# Side-chain swaps in a minibinder against a GIY-YIG domain-containing protein

The target is a GIY-YIG domain-containing protein from Gammaproteobacteria, or possibly one domain of it.

Target sequence: MRNSNLETKIYDVYWEGPYSLDIITQDKDRDIAKEWHCLYQIYGDHPTYGRDVLLYIGKTERDIMKRLSEHYNRFSNQCDEVKVFLASFGEFTSWKEMRDRNYDPISKDNTELNAIESLLIYAHQPAYNIMSLSSNKFDNLNFRIFNTGRRKSLMPEISTQFYRDDRGFAE

Starting minibinder, 83 residues: GLKTIYLTASPARLEIEGDKFTLFPDGDEVEVEVSWNEEEEEYELDASLEEYAEKRDDKLLYLATSAYIDWYAYQNNVFPGAQ

The predicted pose of the binder on its target:
């Protein structure tokens, strides 16, 4: 959905980490994952791409600890240093909210979360993602993401305009 | 050496020399004091940048500056106490 008469929406995606995947999935580390964490990155050793590689970007609308536990089973044979970064996001509306990182625990809009995840995956091409690698789900959306905090290897800024319909930027 | 980053979302230039960051937003010069908080494991920006951005109603200046400083740190493996 494109709104040509309005400004591009601006999202702050705020990252925290690193966390060991095996430690964060244990019950005793409940203070780490919060209800507002809805995006994550997973890093580890890859047999082709090397050490400490961006392996996976994902989202969840619910219990991020349960979602990460599912990934633990998938990545448990990778190496001892499988690490996770967690993020929350908010639309930038005021300096007070930005300064305080006070993104209310909101009912996350599936459309926004899906679009943000899709842009993150498309822009960064994580080694084990399948969807959004060769095509994107944001062609009719107009938004911009700033990755702040402990964003690891992600780009500081990405926009749907970098990839969509201005053929001078199609690469 | 001196590194220069041009911000795309807010017309500003960020110069980096060692651990010194200087922001040049549209004809001004703002020193950005950055420190590493080892307990929180994150860079902390000086509140004067937030105040400067608020006065100019520049929604993106602080956000973009913070994101690019974090990017620079990871690209260059610059983490205090990590060496």
């Amino acid at each position: 959905m494109r709104n040509s008469n309005l400004e591009t929406k601006i999202y702050d995606v705020y990252w925290e980490g690193p966390y060991s995947l095996d430690i964060i999935t244990q019950d005793k580390d409940r203070d780490i994952a919060k209800e507002w964490h809805c995006l994550y990155q997973i890093y580890g050793d890859h047999p082709t791409y090397g050490r400490d590689v961006l392996l996976y970007i994902g989202k969840t609308e619910r219990d991020i600890m349960k979602r990460l536990s599912e990934h633990y089973n998938r990545f448990s044979n990778q190496c001892d240093e499988v690490k996770v970064f967690l993020a929350s996001f908010g639309e930038f509306t005021s300096w007070k909210e930005m300064r305080d990182r006070n993104y209310d625990p909101i009912s996350k809009d599936n459309t926004e979360l899906n679009a943000i995840e899709s842009l993150l995956i498309y822009a960064h091409q994580p080694a084990y993602n399948i969807m959004s690698l060769s095509s994107n789900k944001f062609d009719n959306l107009n938004f911009r993401i700033f990755n702040t905090g402990r964003r690891k290897s992600l780009m500081p800024e990405i926009s749907t305009q970098f990839y969509r319909d201005d053929r001078g930027f199609a690469e | 050496g001196l590194k220069t980053i041009y911000l795309t979302a807010s017309p500003a230039r960020l110069e980096i020399e060692g651990d010194k960051f200087t922001l040049f937003p549209d004809g001004d010069e703002v020193e950005v004091e950055v420190s590493w908080n080892e307990e929180e494991e994150e860079y902390e920006l000086d509140a004067s940048l937030e105040e400067y951005a608020e006065k100019r109603d520049d929604k993106l200046l602080y956000l973009a500056t913070s994101a690019y400083i974090d990017w620079y740190a990871y690209q260059n493996n610059v983490f205090p106490g990590a060496q």

The site has two neighbouring parts. In one, the target's helical residues W95, M98 and R99 lie beside F92, on a loop. In the other, its strand residues F146, T148 and E157 lie beside loop residues that include G149, R150, R151 and P156. The binder sets helix 1 against the first part and runs helix 2 across both.

All structures and binding outcomes here come from computation, and none has been measured. Each candidate makes one swap in the current lead, the best design so far, and is compared with it.

## D58E

Binder residue D58 sits in the loop just before helix 2 and only grazes the target's W95. The prediction is that D58E leaves the binder holding the target less tightly, so the starting design remains the lead.

The variant cannot be placed reliably on the target, which leaves its contacts unknown. Glutamate keeps the charge, so the loop may depend on the shorter reach of aspartate.

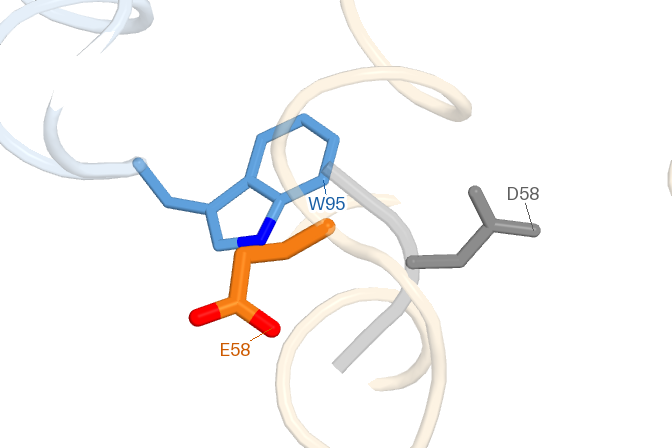
D58E laid onto the earlier design's pose, with the old side chain in gray, the new one in orange and the target's W95 in blue. The close-ups each come from a single predicted structure, whose polar contacts are dashed; the text counts only contacts that most of the models share.

## D58I

The same loop aspartate, at the edge of the target's W95, now becomes a branched, nonpolar isoleucine. Following D58I, the target is expected to be bound less well than by the current lead, and the swap is dropped.

Again there is no trustworthy pose to inspect. Aspartate often stabilizes turns and the starts of helices, and such a role in the binder's own fold would fit both results.

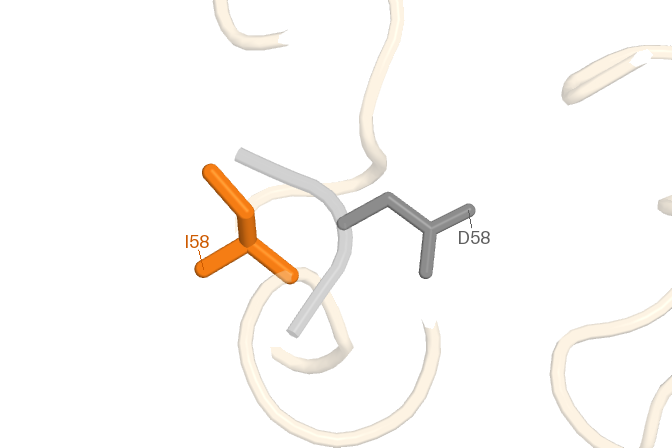
D58I in close-up, with no target residue near enough to be drawn.

## E50F

On binder helix 1, E50 lies against the target's R99 and forms a salt bridge with it. By the model's reckoning, the E50F variant is a stronger binder than the current lead, which it replaces.

F50 gives up the salt bridge but still rests on R99 and also reaches the target's W95. The binder's D57 gains a hydrogen bond to that tryptophan as well. Enclosing a large aromatic side chain is probably worth more here than an ion pair that competes with water.

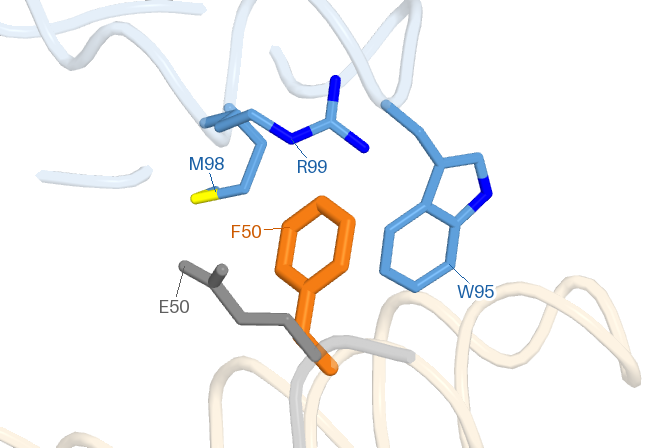
E50F with the target's W95, M98 and R99.

## E41D

E41, on binder strand 5, hydrogen-bonds through its backbone to the target's R150. The E41D variant is predicted to associate with the target about as readily as the current lead does, and it is not carried forward.

D41 keeps the backbone bond and adds a salt bridge to R150. The added pairing may do little more than repay the cost of stripping water from the charges.

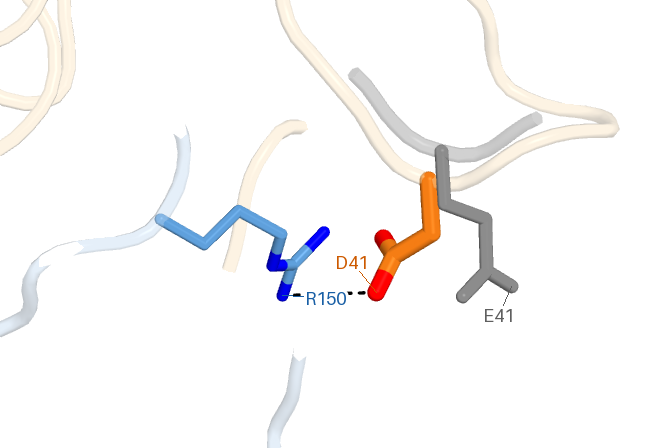
E41D beside the target's R150.

## Y68R

Y68, on binder helix 2, lies against the target's P156 and E157 and hydrogen-bonds to the glutamate. With Y68R, the binder underperforms the current lead in the prediction, so tyrosine stays.

R68 still touches P156 and forms a salt bridge with E157. Nearby, however, the binder's A67 loses contact with the target's F146, and the binder's W71 loses its backbone hydrogen bond to the target's R151. Arginine seems to gain its charge partner at the expense of how the helix sits.

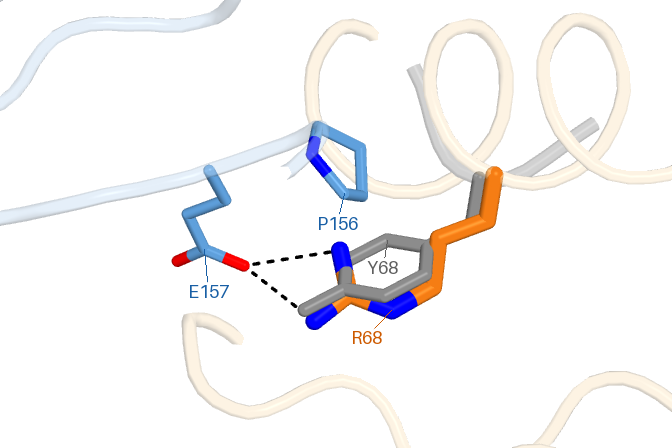
Y68R with the target's P156 and E157.

## G81I

G81 lies in the loop at the binder's C-terminal end and has no lasting contact with the target. The computed change in binding for G81I is essentially none, and the lead is unchanged.

Isoleucine finds no steady partner either, which probably explains the result. The backbone hydrogen bond from the binder's W71 to the target's R151 disappears here too, so that loss alone is unlikely to account for Y68R.

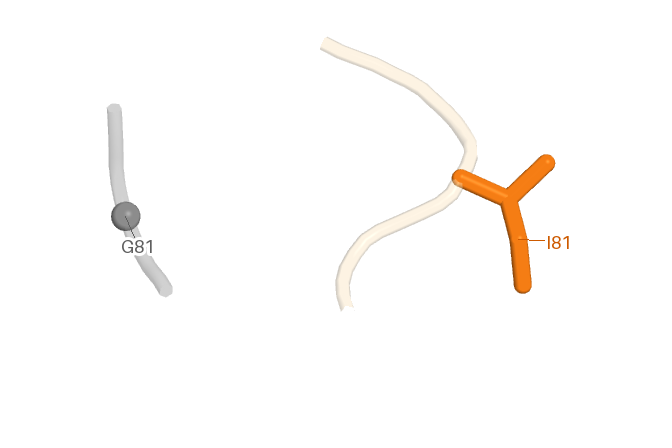
G81I with the old binder laid onto the new pose and no target residue close enough to draw.

## S66V

S66 is on binder helix 2 and makes no steady contact with the target. S66V probably leaves the binder gripping the target more tightly, according to the model, and joins E50F in the lead.

V66 settles against the target's T148. The likely benefit is that a small nonpolar group fills space that serine leaves open, without bringing a hydroxyl that needs a partner.

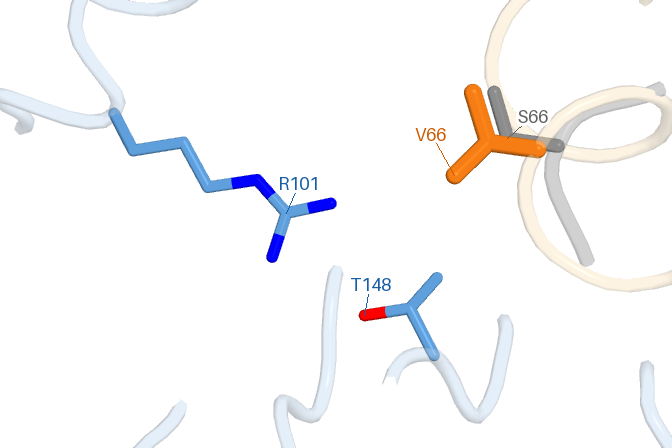
S66V with the target's R101 and T148.

## Y68V

This candidate shortens the binder's Y68, which contacts the target's P156 and hydrogen-bonds to E157, to valine. After Y68V, the target is predicted to be bound about as well as by the current lead, which keeps its tyrosine.

V68 merely brushes P156, so neither the ring nor its hydrogen bond appears essential. The trouble with arginine is therefore more likely something it introduces, such as a long charged chain beside a nonpolar patch.

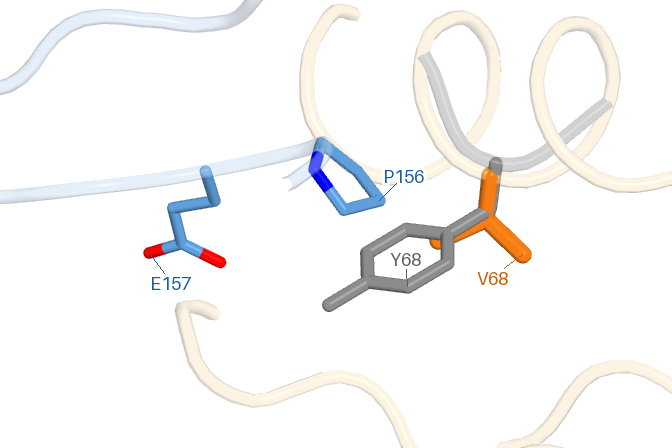
Y68V with the target's P156 and E157.

## Y62S

On binder helix 2, Y62 nestles against the target's F92, W95 and M98. The model rates the Y62S variant a far weaker binder than the current lead, and it is set aside.

Serine only just reaches F92. The binder's A53 and D57 lose their contacts with the target's W95, and the binder's E54 loses a salt bridge to the target's R99. A new contact between the binder's V66 and W95 does not compensate. The tyrosine ring apparently both fills this hydrophobic patch and holds the surrounding contacts in place.

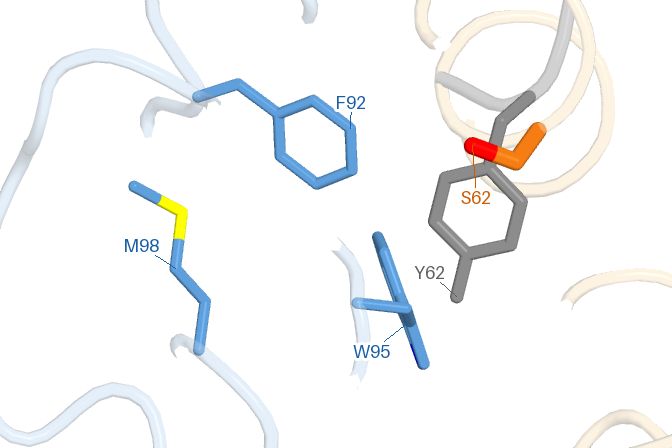
Y62S with the target's F92, W95 and M98.

## D70H

D70, further along binder helix 2, hydrogen-bonds to the backbone of the target's G149. With D70H, the binder is computed to outperform the current lead, and the swap is carried forward.

H70 keeps a hydrogen bond to that backbone and also lies against the glycine. Having no side chain, glycine leaves its main chain accessible, so a flat polar ring may suit it by bonding to it and covering it at once.

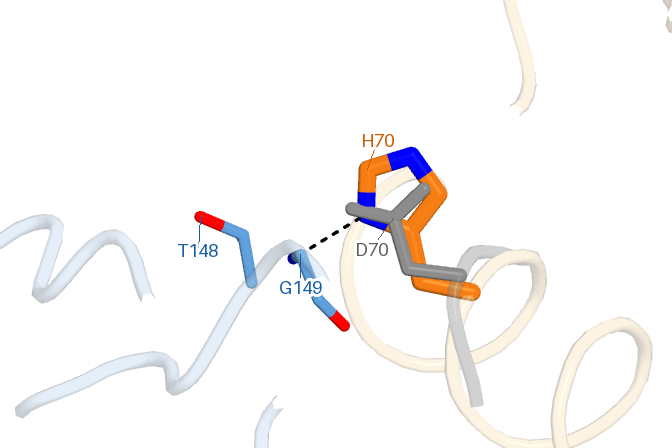
D70H with the target's T148 and G149.

## K59Y

Near the start of binder helix 2, K59 stretches along the target's F92, T93 and W95. K59Y is predicted to leave the binder holding the target far less tightly, so lysine is retained.

No dependable pose emerges, and contacts therefore cannot explain the drop. One possibility is that a broad, rigid ring cannot follow the path taken by a slim, flexible chain.

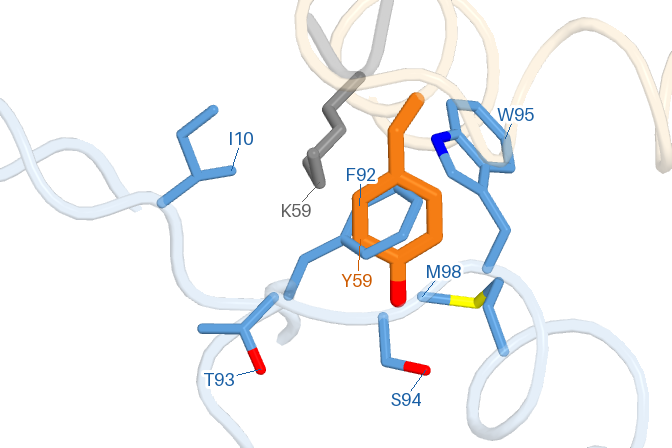
K59Y laid onto the earlier design's pose, among the target's I10, F92, T93, S94, W95 and M98.

## Y74E

Toward the far end of binder helix 2, Y74 rests on the target's G149 and R150. Following Y74E, the target is expected to be bound better than by the current lead, and this candidate takes over.

E74 lies along the target's R150 and R151 and forms a salt bridge with R150. That arginine also gains a contact with the binder's W36 and a hydrogen bond to the backbone of the binder's A82, while losing its bond to the backbone of E41. An acidic side chain plausibly suits this basic loop, and the rearrangement may help too.

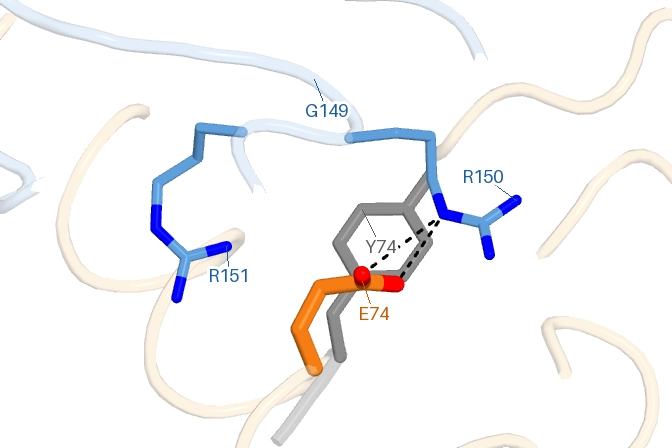
Y74E with the target's G149, R150 and R151.

## H70V

In the current lead, the binder's H70 hydrogen-bonds to the backbone of the target's G149. As modelled, the H70V variant is a much weaker binder, and histidine stays.

Valine touches G149, but its side chain cannot form a hydrogen bond. An added salt bridge from the binder's E74 to the target's R151 does not rescue it. Aspartate and histidine both make the bond, which suggests that covering this backbone without giving it a polar partner is costly.

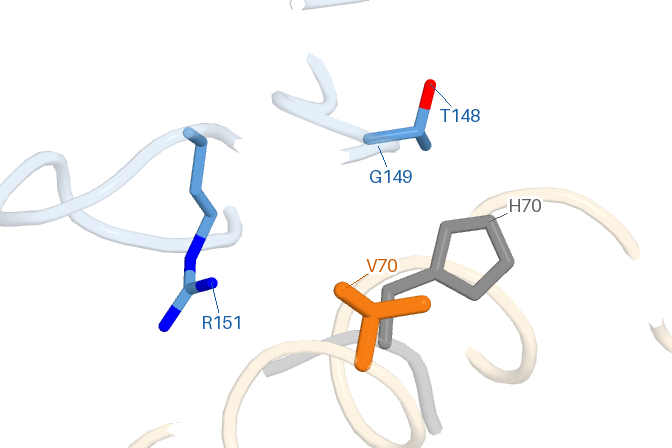
H70V with the target's T148, G149 and R151.

## K59R

The binder's K59, lying across the target's F92, T93 and W95, now becomes arginine. The K59R variant is predicted to associate about as readily as the current lead, and it is not adopted.

R59 contacts the target's I10, F92 and W95 and hydrogen-bonds to the F92 backbone, while the binder's Y62 loses touch with F92. These changes may cancel. Taken with K59Y, the result suggests that the position suits a long, flexible, positively charged side chain.

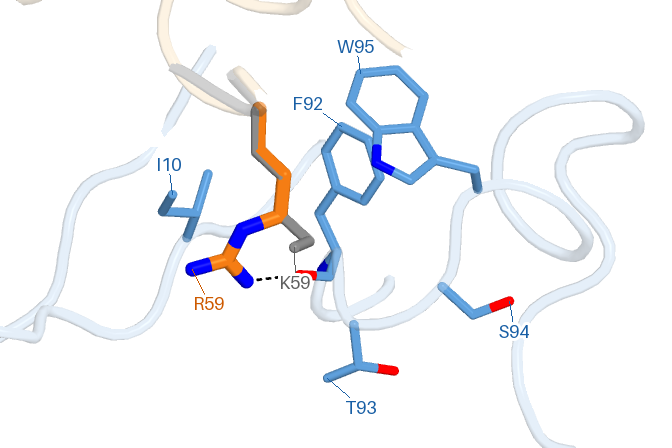
K59R with the target's I10, F92, T93, S94 and W95.

## A67M

In the middle of binder helix 2, A67 sits against the target's F146 and P156. With A67M, predicted binding falls far short of the current lead's, so alanine is kept.

Methionine touches the same residues, but the binder's A9 loses contact with the target's R144, and the binder's Y68 no longer packs against the target's E157. A methyl group probably fills the space already, so that a longer chain wedges the surfaces apart.

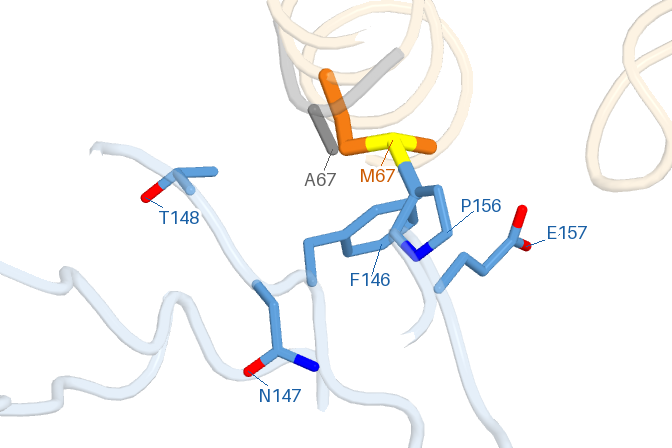
A67M with the target's F146, N147, T148, P156 and E157.

## A82W

A82, in the binder's C-terminal loop, hydrogen-bonds through its backbone to the target's R150. The computed change for A82W is a decrease in binding, and the lead stands.

W82 lies against R150 in place of the hydrogen bond, and the binder's E74 gains a salt bridge to the target's R151. The bulky ring may displace a well-aimed polar contact that is worth more than the new packing.

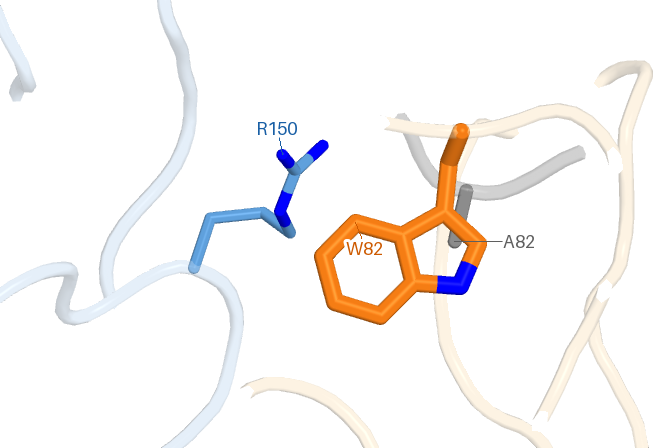
A82W beside the target's R150.

## E50F/S66V/D70H/Y74E

The best design overall carries E50F/S66V/D70H/Y74E. It is predicted to bind far better than the starting design, and its interface is modelled with confidence.

Final sequence: GLKTIYLTASPARLEIEGDKFTLFPDGDEVEVEVSWNEEEEEYELDASLFEYAEKRDDKLLYLATVAYIHWYAEQNNVFPGAQ

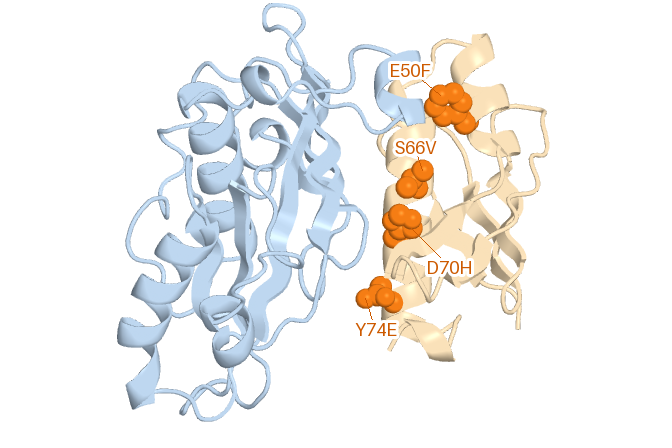
The whole final complex, with the target in pale blue, the binder in pale orange and the side chains that differ from the start as orange spheres.

## What this target wants from a binder

Around the target's F92, W95 and M98, the predictions favor aromatic rings at binder positions 50 and 62, with lysine or arginine at 59. They also favor aspartate at binder position 58, although it hardly meets the target.

Along the middle of helix 2, they favor compact nonpolar side chains: alanine at 67, facing the target's F146 and P156, and valine at 66, although its contact with the target's T148 does not persist in the final model. The binder's L60, L63 and A64 also cover the target's F146 but are untested. Position 68 accepts tyrosine or valine.

At the target's G149, R150 and R151, the predictions favor polar partners: histidine at binder position 70 to bond to the backbone, and glutamate at 74 to meet the positive charge.

They argue against shrinking the binder's Y62 to serine, adding bulk at 67 or 82, placing tyrosine at 59 or arginine at 68, and removing the hydrogen bond at 70. A new salt bridge alone is no assurance of better predicted binding, so each swap has to be judged together with its effect on the surrounding contacts.